# A nanobody against a DinB superfamily protein

The target was a DinB superfamily protein from Acidobacteriaceae, possibly a single domain of it.

Target sequence: MKTTIALLSLGFAATTAAFGQTGNPVVTSAREIFDSQSKYMMAAAAEMPEAKYGFRPTPEQWTFGKTVAHVVGGNNHVCAMLADVASPKVTVTEASTKDELGAALKESFDFCGKALDGLKDAQMGDPITFFGGTKKPKARALTELVADLSDHYSQMASYLRLNGLLPPSAKPKK

The binder was a nanobody of 113 residues, numbered sequentially along its chain.

Starting sequence: QVQLQESGGGLVQAGGSLRLSCAASGNIEILYLTGWYRQAPGKEREFVAAIYDDGKTDYADSVKGRFTISRDNAKNTVYLQMNSLKPEDTAVYYCASNYRSYWGQGTQVTVSS

Modelled complex:
């Protein structure tokens, strides 16, 4: 009685497939949040009446105008780190007009848009000089940008509601 | 545009204190962030401390607990209080603001044994 053992040789080339919607899922996801928050922030700055740019909920909090000026400075600084270029000059303060603050805000978002256009996920581990004097991954600056925008848009939305205005993100879409 | 000028450097014995000042020409409110950097001879420039326009601070590990950064908007000045100074703190100290935008000329700090 001859028992024939068939040996099946399995040649596997195991390829690890990389998942990616566009090949840069981290940068793409951050860009989507950036685009949404920047759009809402510009609309919120336009919606707040000039006479209310001095509004603050409590004496210890920033005015609406200060919040806008702060976002301009933060955008220029963080996006300059992402692009490794000198930060654009900030020419606005809390005392600037609504139109000056709105223009500076738009310019800062345009600058950040250009900085984000140059990014790829492969760079997110690259060291950059962040404030702690230690190198941080470029991802830390990217997450700082989008976290800061969401934080301050929420602040601006709250200021609008305290003045009887509906924030842009709460309005019906067309 | 805004110019930054440091002062308060000098020679001090180990264990001593110095207070550095960074005076801004113009409204300091345009400065999102101001920091101190230092460079010892033959070494790369390194971060020391920073203060944001909201008052948040950050420090290099080598100076935590010994140095304090503060900001006086009315005087358009940022301060670095340096206590318990060590010979390894010897460097030129630079005030800088916003990423790669504004730099002072530097002030020498020398800590002798």
């Amino acid at each position: 009685m001859k028992t024939t053992i068939a040996l099946l040789s399995l040649g596997f080339a195991a390829t690890t497939a990389a998942f990616g919607q566009t090949g840069n899922p981290v940068v793409t996801s951050a860009r989507e949040i950036f685009d949404s928050q920047s759009k809402y922030m510009m609309a919120a700055a336009a919606e707040m009446p000039e006479a209310k740019y001095g509004f603050r909920p409590t004496p210890e909090q920033w005015t609406f105008g200060k919040t806008v000026a702060h976002v301009v400075g933060g955008n220029n600084h963080v996006c300059a780190m992402l692009a490794d270029v000198a930060s654009p000059k900030v020419t606005v303060t809390e005392a600037s007009t609504k139109d000056e603050l709105g223009a500076a805000l738009k310019e800062s978002f345009d600058f950040c848009g250009k900085a984000l256009d140059g990014l790829k996920d492969a760079q997110m581990g690259d060291p950059i000089t962040f404030f702690g004097g230690t190198k941080k991954p470029k991802a830390r600056a990217l997450t700082e940008l989008v976290a800061d925008l969401s934080d301050h848009y929420s602040q601006m939305a709250s200021y609008l509601r305290l003045n009887g205005l509906l924030p842009p993100s709460a309005k019906p879409k067309k | 545009q805004v110019q930054l000028q440091e002062s308060g450097g000098g020679l001090v014995q180990a264990g001593g204190s110095l207070r550095l000042s960074c005076a801004a020409s113009g409204n300091i409110e345009i400065l999102y962030l101001t920091g101190w950097y230092r460079q010892a001879p033959g070494k790369e420039r390194e971060f020391v401390a920073a203060i944001y326009d909201d008052g948040k601070t950050d420090y290099a590990d080598s100076v935590k607990g010994r140095f304090t950064i503060s900001r006086d908007n009315a005087k358009n000045t940022v301060y670095l209080q340096m206590n318990s100074l060590k010979p390894e703190d010897t460097a030129v100290y630079y005030c800088a603001s916003n990423y790669r935008s504004y730099w002072g000329q530097g002030t020498q700090v020398t800590v002798s044994s």

The site on the target combined a helical face bearing Lys66, His70 and His77, a loop running through Asp84 and Val90, and another loop containing Phe131. Structures and outcomes alike were computed rather than measured, so every change in binding reflects a model's judgment of the interface. Each candidate was built from, and compared with, the best design so far, which we will call the template.

## CDR1 and CDR2 against the helical face

We began with L33V, Y52F and D53E, which together were predicted to be neutral. Binder Val33 touched target His77 and Phe131 as leucine had, and Phe52 rested against Phe131, which tyrosine had only grazed. Glu53 kept the hydrogen bond to target His70 and formed a salt bridge with Lys66. These conservative swaps appeared tolerable as a set, but the template stayed.

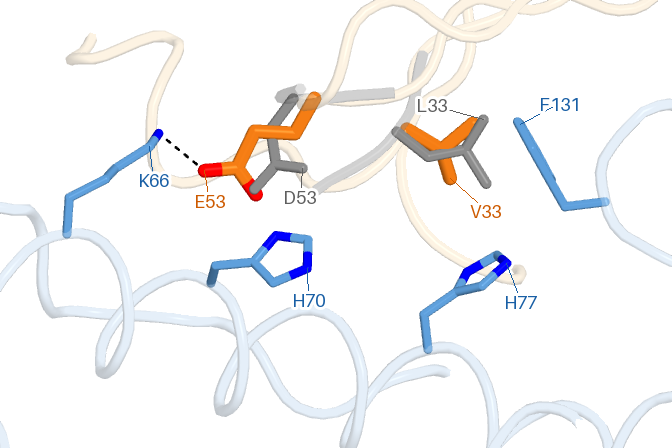
D53E and L33V near target Lys66, His70, His77 and Phe131, with old side chains gray, new ones orange and target residues blue. Each close-up shows one of several predicted models, with close polar atoms joined by dashes; the text follows the consensus of the predictions, so the two can differ.

## CDR3 beside Asp84

The swap N98K was computed to be highly unfavorable. Binder Asn98 had only brushed target His77 and Ser87, and with lysine the complex could not be modelled reliably. A long, charged side chain may have been hard to accommodate there.

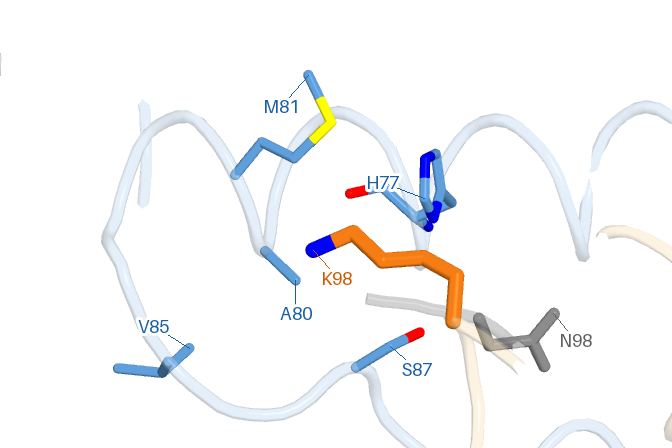
N98K laid onto the earlier pose, near target His77, Met81 and Ser87.

With R100E, predicted affinity decreased sharply. Binder Arg100 had formed a salt bridge with target Asp84, hydrogen-bonded to its backbone and leaned on Ala86. Glutamate gave no trustworthy pose, plausibly because it set one negative charge beside another.

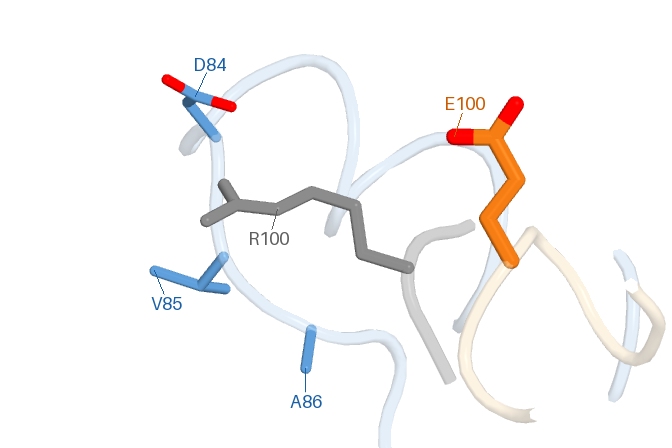
R100E laid onto the earlier pose, beside target Asp84, Val85 and Ala86.

The candidate combining L33A, K56R and R100P ranked far lower. Binder Ala33 kept target Phe131 but lost His77, while Pro100 gave up Asp84 and Ala86, and neighboring Tyr99 lost its backbone hydrogen bond with target Ser87. Arg56, replacing a lysine with no stable partner, paired with target Glu144 but also approached the positive Arg140. No single swap could be blamed, and none was kept.

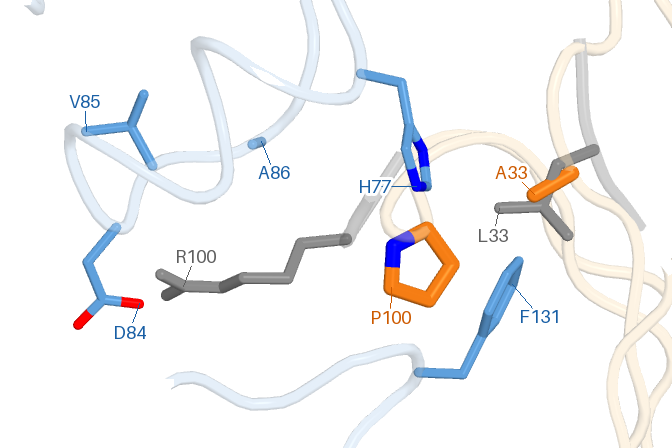
R100P and L33A with target His77, Asp84, Ala86 and Phe131.

## CDR1 between Phe131 and Val90

L33I alone ranked higher and became the template. Binder Ile33 touched the same target residues as leucine, His77 and Phe131, while framework Phe47 lost its contact with Phe131. The contacts did not explain the gain, though isoleucine's branching close to the backbone may have fitted these rings better.

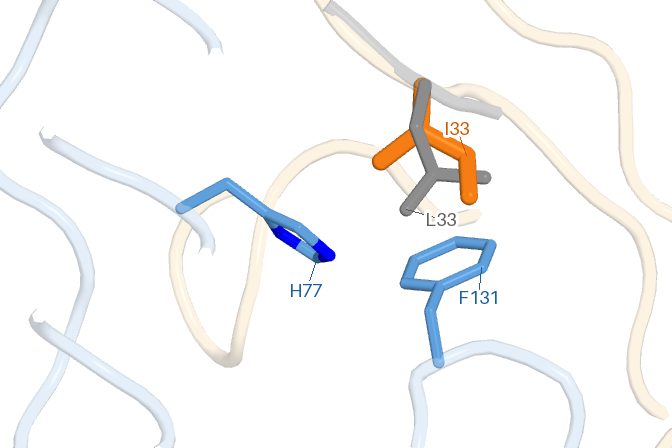
L33I beside target His77 and Phe131.

Together, I30M, I33Y and S101G were predicted to be deleterious. The binder shifted its pose: Met30 lost isoleucine's contact with target Val90, Tyr33 kept His77 but left Phe131, and Gly101 lost serine's hydrogen bonds to Ser87 and Lys89. Tyrosine may have been too bulky at position 33, but its effect was not isolated. The template was retained.

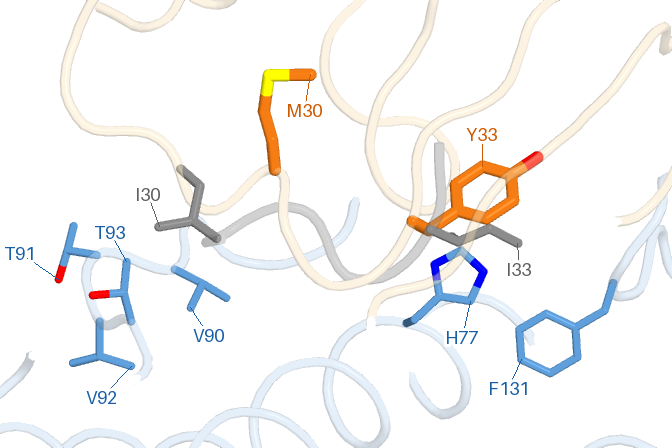
I33Y and I30M with target His77, Val90 and Phe131.

Predicted affinity was essentially unchanged by I30T. Binder Thr30 still lay against target Val90 and also touched Thr91, although Tyr99 lost a backbone hydrogen bond to target His77. A smaller, more polar branched residue seemed adequate here, but the template kept its isoleucine.

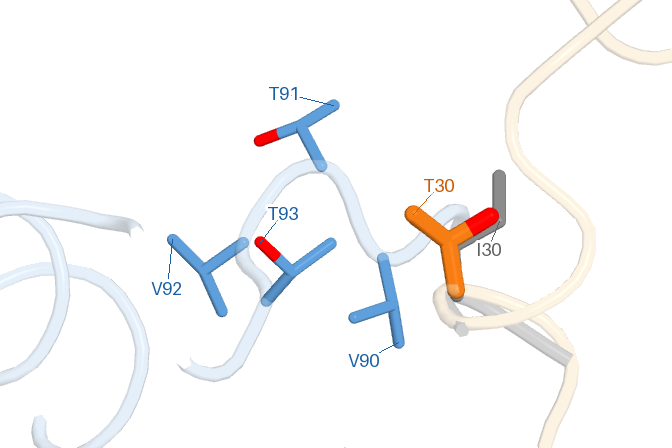
I30T along target Val90, Thr91, Val92 and Thr93.

The candidate with Y32T, D53F and Y102D was expected to be a much weaker binder. Its Tyr32 had covered target His70, Gly73, Gly74 and His77, whereas threonine kept only His77 and a hydrogen bond to the Gly74 backbone. Phe53 touched target Trp62 and His70 but lost aspartate's polar links to Lys66 and His70. Asp102 added a salt bridge to target Lys89, which did not rescue the set. Glycines leave a flat patch on a helix, and a broad ring probably suited it better than threonine.

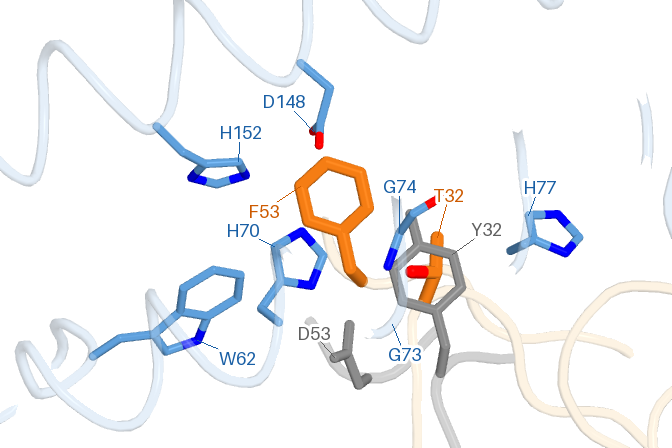
Y32T and D53F near target Trp62, His70, Gly73, Gly74 and His77.

Combining I30T, Y32H and Y102F was computed to be strongly unfavorable. No dependable pose remained to show what became of these binder residues' contacts with target Val90, the glycine patch and Lys89. Since I30T alone had been neutral, suspicion fell on replacing one or both tyrosines.

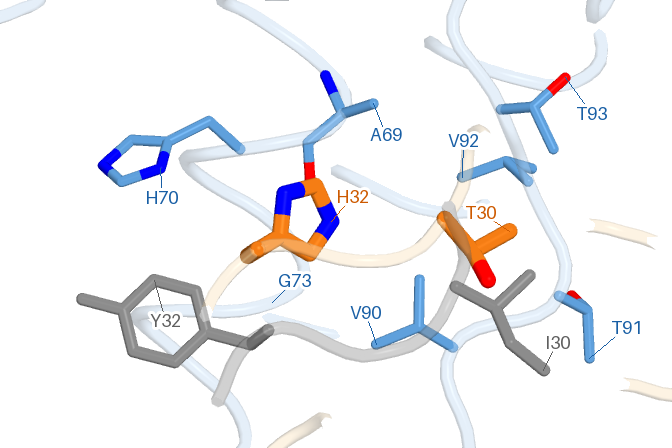
Y32H and I30T near target His70, Gly73 and Val90.

E29A ranked about level with the template and was not adopted. Binder Glu29 had touched target Thr93 while sitting near the like-charged Glu94. Alanine made no lasting contact, and neighboring Ile30 picked up target Ala69 and Val92. Lost packing and relieved repulsion may have cancelled out.

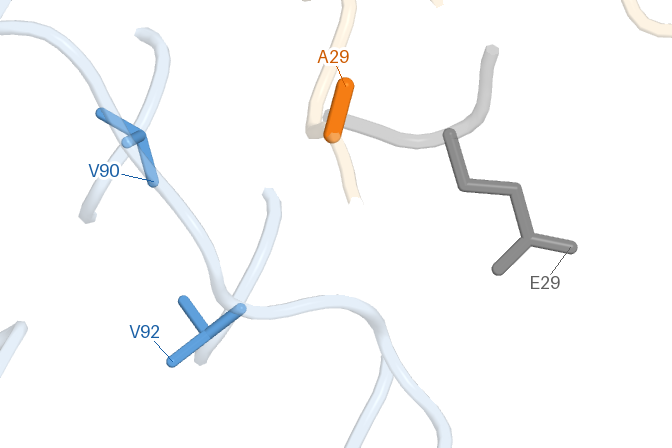
E29A near target Val90 and Val92, with the old binder laid onto the new pose.

## CDR3 and the neighboring framework

With I30T, N98G and R100P, predicted affinity increased, and all three swaps entered the template. Binder Thr30 held on to target Val90, and Gly98, like asparagine, made only glancing contact. Pro100 stayed against target Ala86 without arginine's salt bridge to Asp84, so that bridge was dispensable in this setting. In the framework, Tyr37 gained packing and a hydrogen bond at target Gly132, and Phe47 regained Phe131.

Glycine and proline may have reshaped CDR3 so that the framework sat closer. Neither was tested alone, and R100P had already appeared in a much poorer candidate, so the credit belonged to the combination.

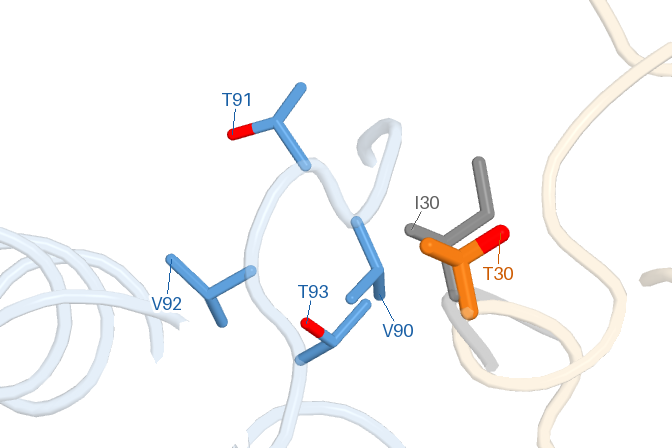
I30T beside target Val90, Thr91, Val92 and Thr93.

## CDR2 near Lys66 and His70

K56S ranked far below the template. Neither lysine nor serine at this binder position made a persistent contact with the target, so the contacts left the result unexplained.

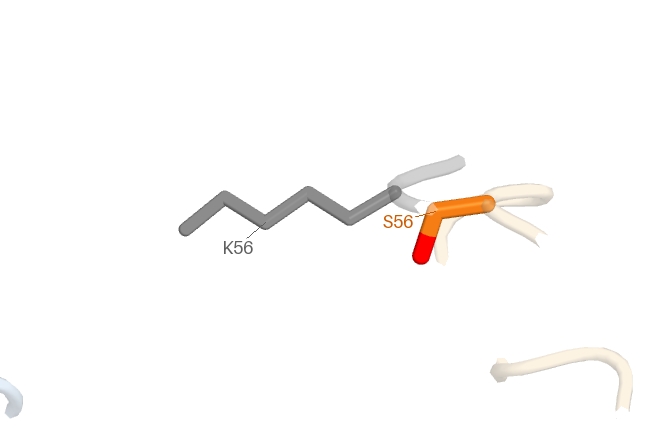
K56S, with no target residue close enough to be drawn.

The swap D53S was predicted to be strongly deleterious. Binder Ser53 kept a hydrogen bond to target His70 but lost aspartate's packing against it, and farther away Tyr99 lost target Val85. Because glutamate had been tolerated in an earlier combination, the position probably needed an acidic group reaching toward His70 and Lys66, beyond a hydrogen bond alone.

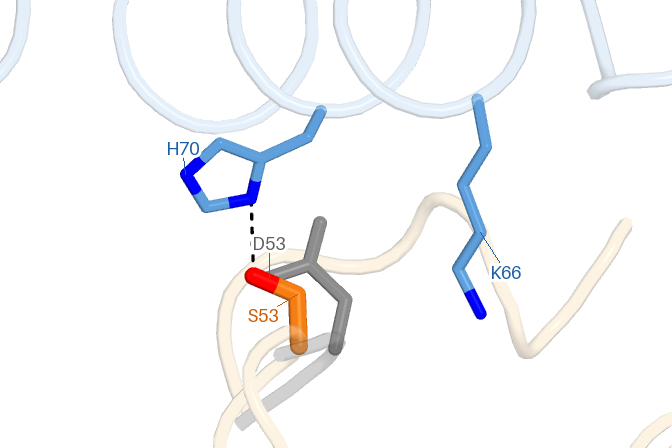
D53S near target Lys66 and His70.

## Across the three binding loops

T30S, Y32S and D53N together made the predicted affinity fall steeply, and no credible pose emerged. In the template, these binder positions had met target Val90, the glycine patch and His70, respectively. Losing both the ring at 32 and the charge at 53 was a plausible cause, though the effects could not be separated.

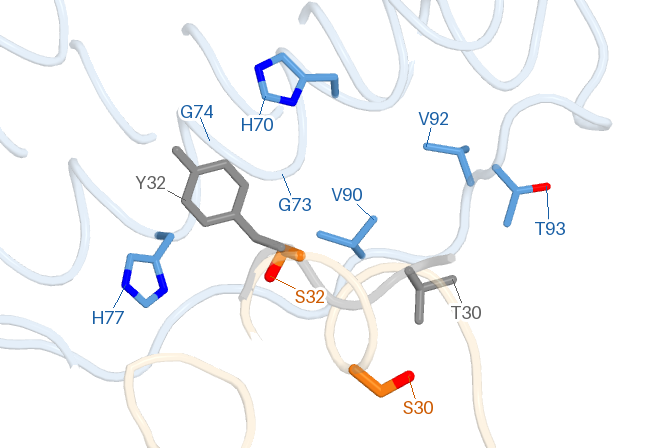
Y32S and T30S laid onto the earlier pose, near target Gly73, Gly74, His77 and Val90.

The candidate carrying Y32Q, G35A and G98D also ranked much lower, with its placement uncertain. Glutamine removed the binder's ring from target Gly73, Gly74 and His77. The other swaps added side chains where binder glycines had lightly touched target Phe131, perhaps crowding it.

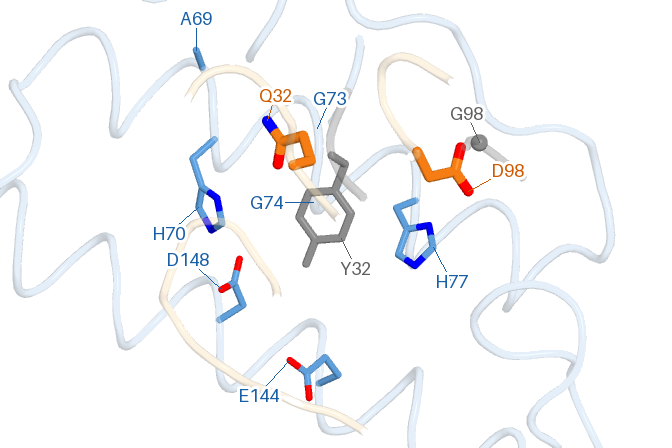
Y32Q and G98D near target Gly73, Gly74, His77 and Glu144.

D53F, D54R and Y99H were jointly computed to be very unfavorable, and the model found no convincing pose. Binder Asp53 had engaged target His70, and Asp54 had rested on Trp62. Tyr99 had lain across target Ala80, Met81, Asp84 and Val85, with hydrogen bonds to Asp84 and the Ser87 backbone. Histidine might not span that patch, but the loss of both CDR2 acids could equally have mattered.

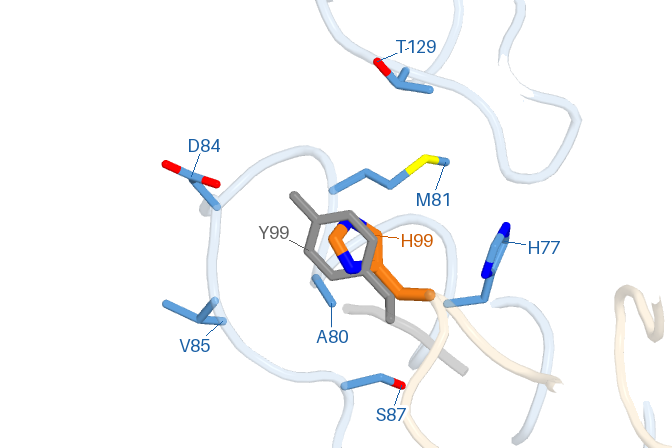
Y99H near target Ala80, Met81, Asp84, Val85 and Ser87.

With I33A, the candidate was expected to be a far weaker binder. Its Ile33 had pressed against target Phe131, and alanine yielded no reliable pose. A methyl group was probably too small to fill that space, consistent with the poor showing of the earlier combination containing L33A.

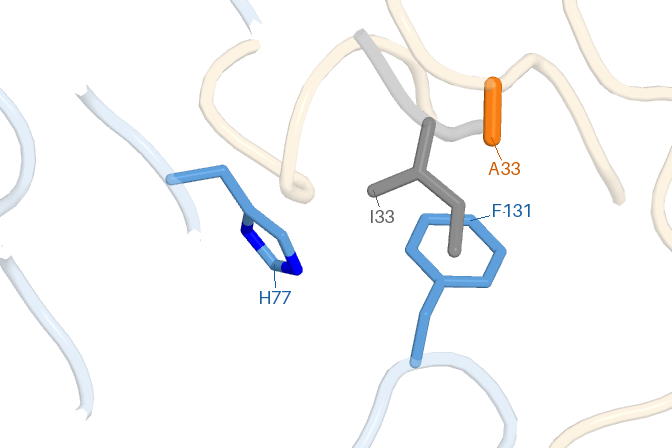
I33A beside target His77 and Phe131.

## What the predictions favor at this site

The best design carried L33I, I30T, N98G and R100P. It ranked far higher than the start, and its interface was predicted with confidence.

Final sequence: QVQLQESGGGLVQAGGSLRLSCAASGNIETLYITGWYRQAPGKEREFVAAIYDDGKTDYADSVKGRFTISRDNAKNTVYLQMNSLKPEDTAVYYCASGYPSYWGQGTQVTVSS

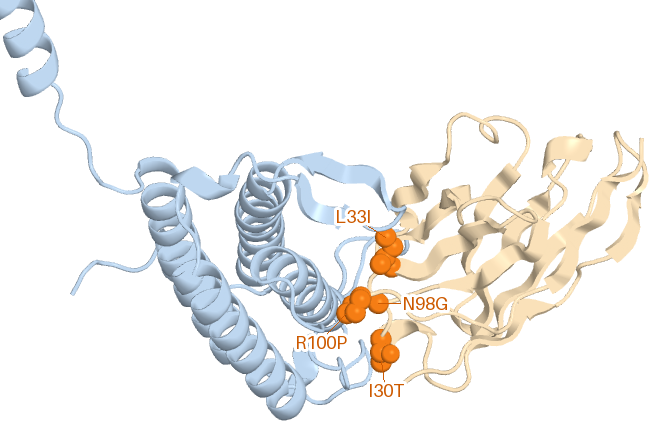
The final complex, with the target pale blue, the binder pale orange and side chains that differ from the start as orange spheres.

The predictions favored a medium-sized aliphatic residue at binder position 33, with isoleucine the best of those tried. It met target Phe131, which binder Tyr37, Phe47, Ala50 and Ala96 also surrounded. On the helical face, they favored tyrosine at binder position 32 over the target's glycines and His77, and an acid at 53 beside His70. Binder Tyr99 carried much of the contact around target Asp84, although neither it nor Tyr32 was ever swapped alone.

In CDR3, glycine at 98 and proline at 100 were favored as part of a combination. Binder position 29 tolerated alanine, and position 30 accepted isoleucine or threonine against target Val90. The predictions argued against alanine at 33, serine at 53, lysine at 98 and glutamate at 100 near target Asp84. They also favored keeping binder Lys56 over serine, a reminder that a residue with no stable target contact could still matter.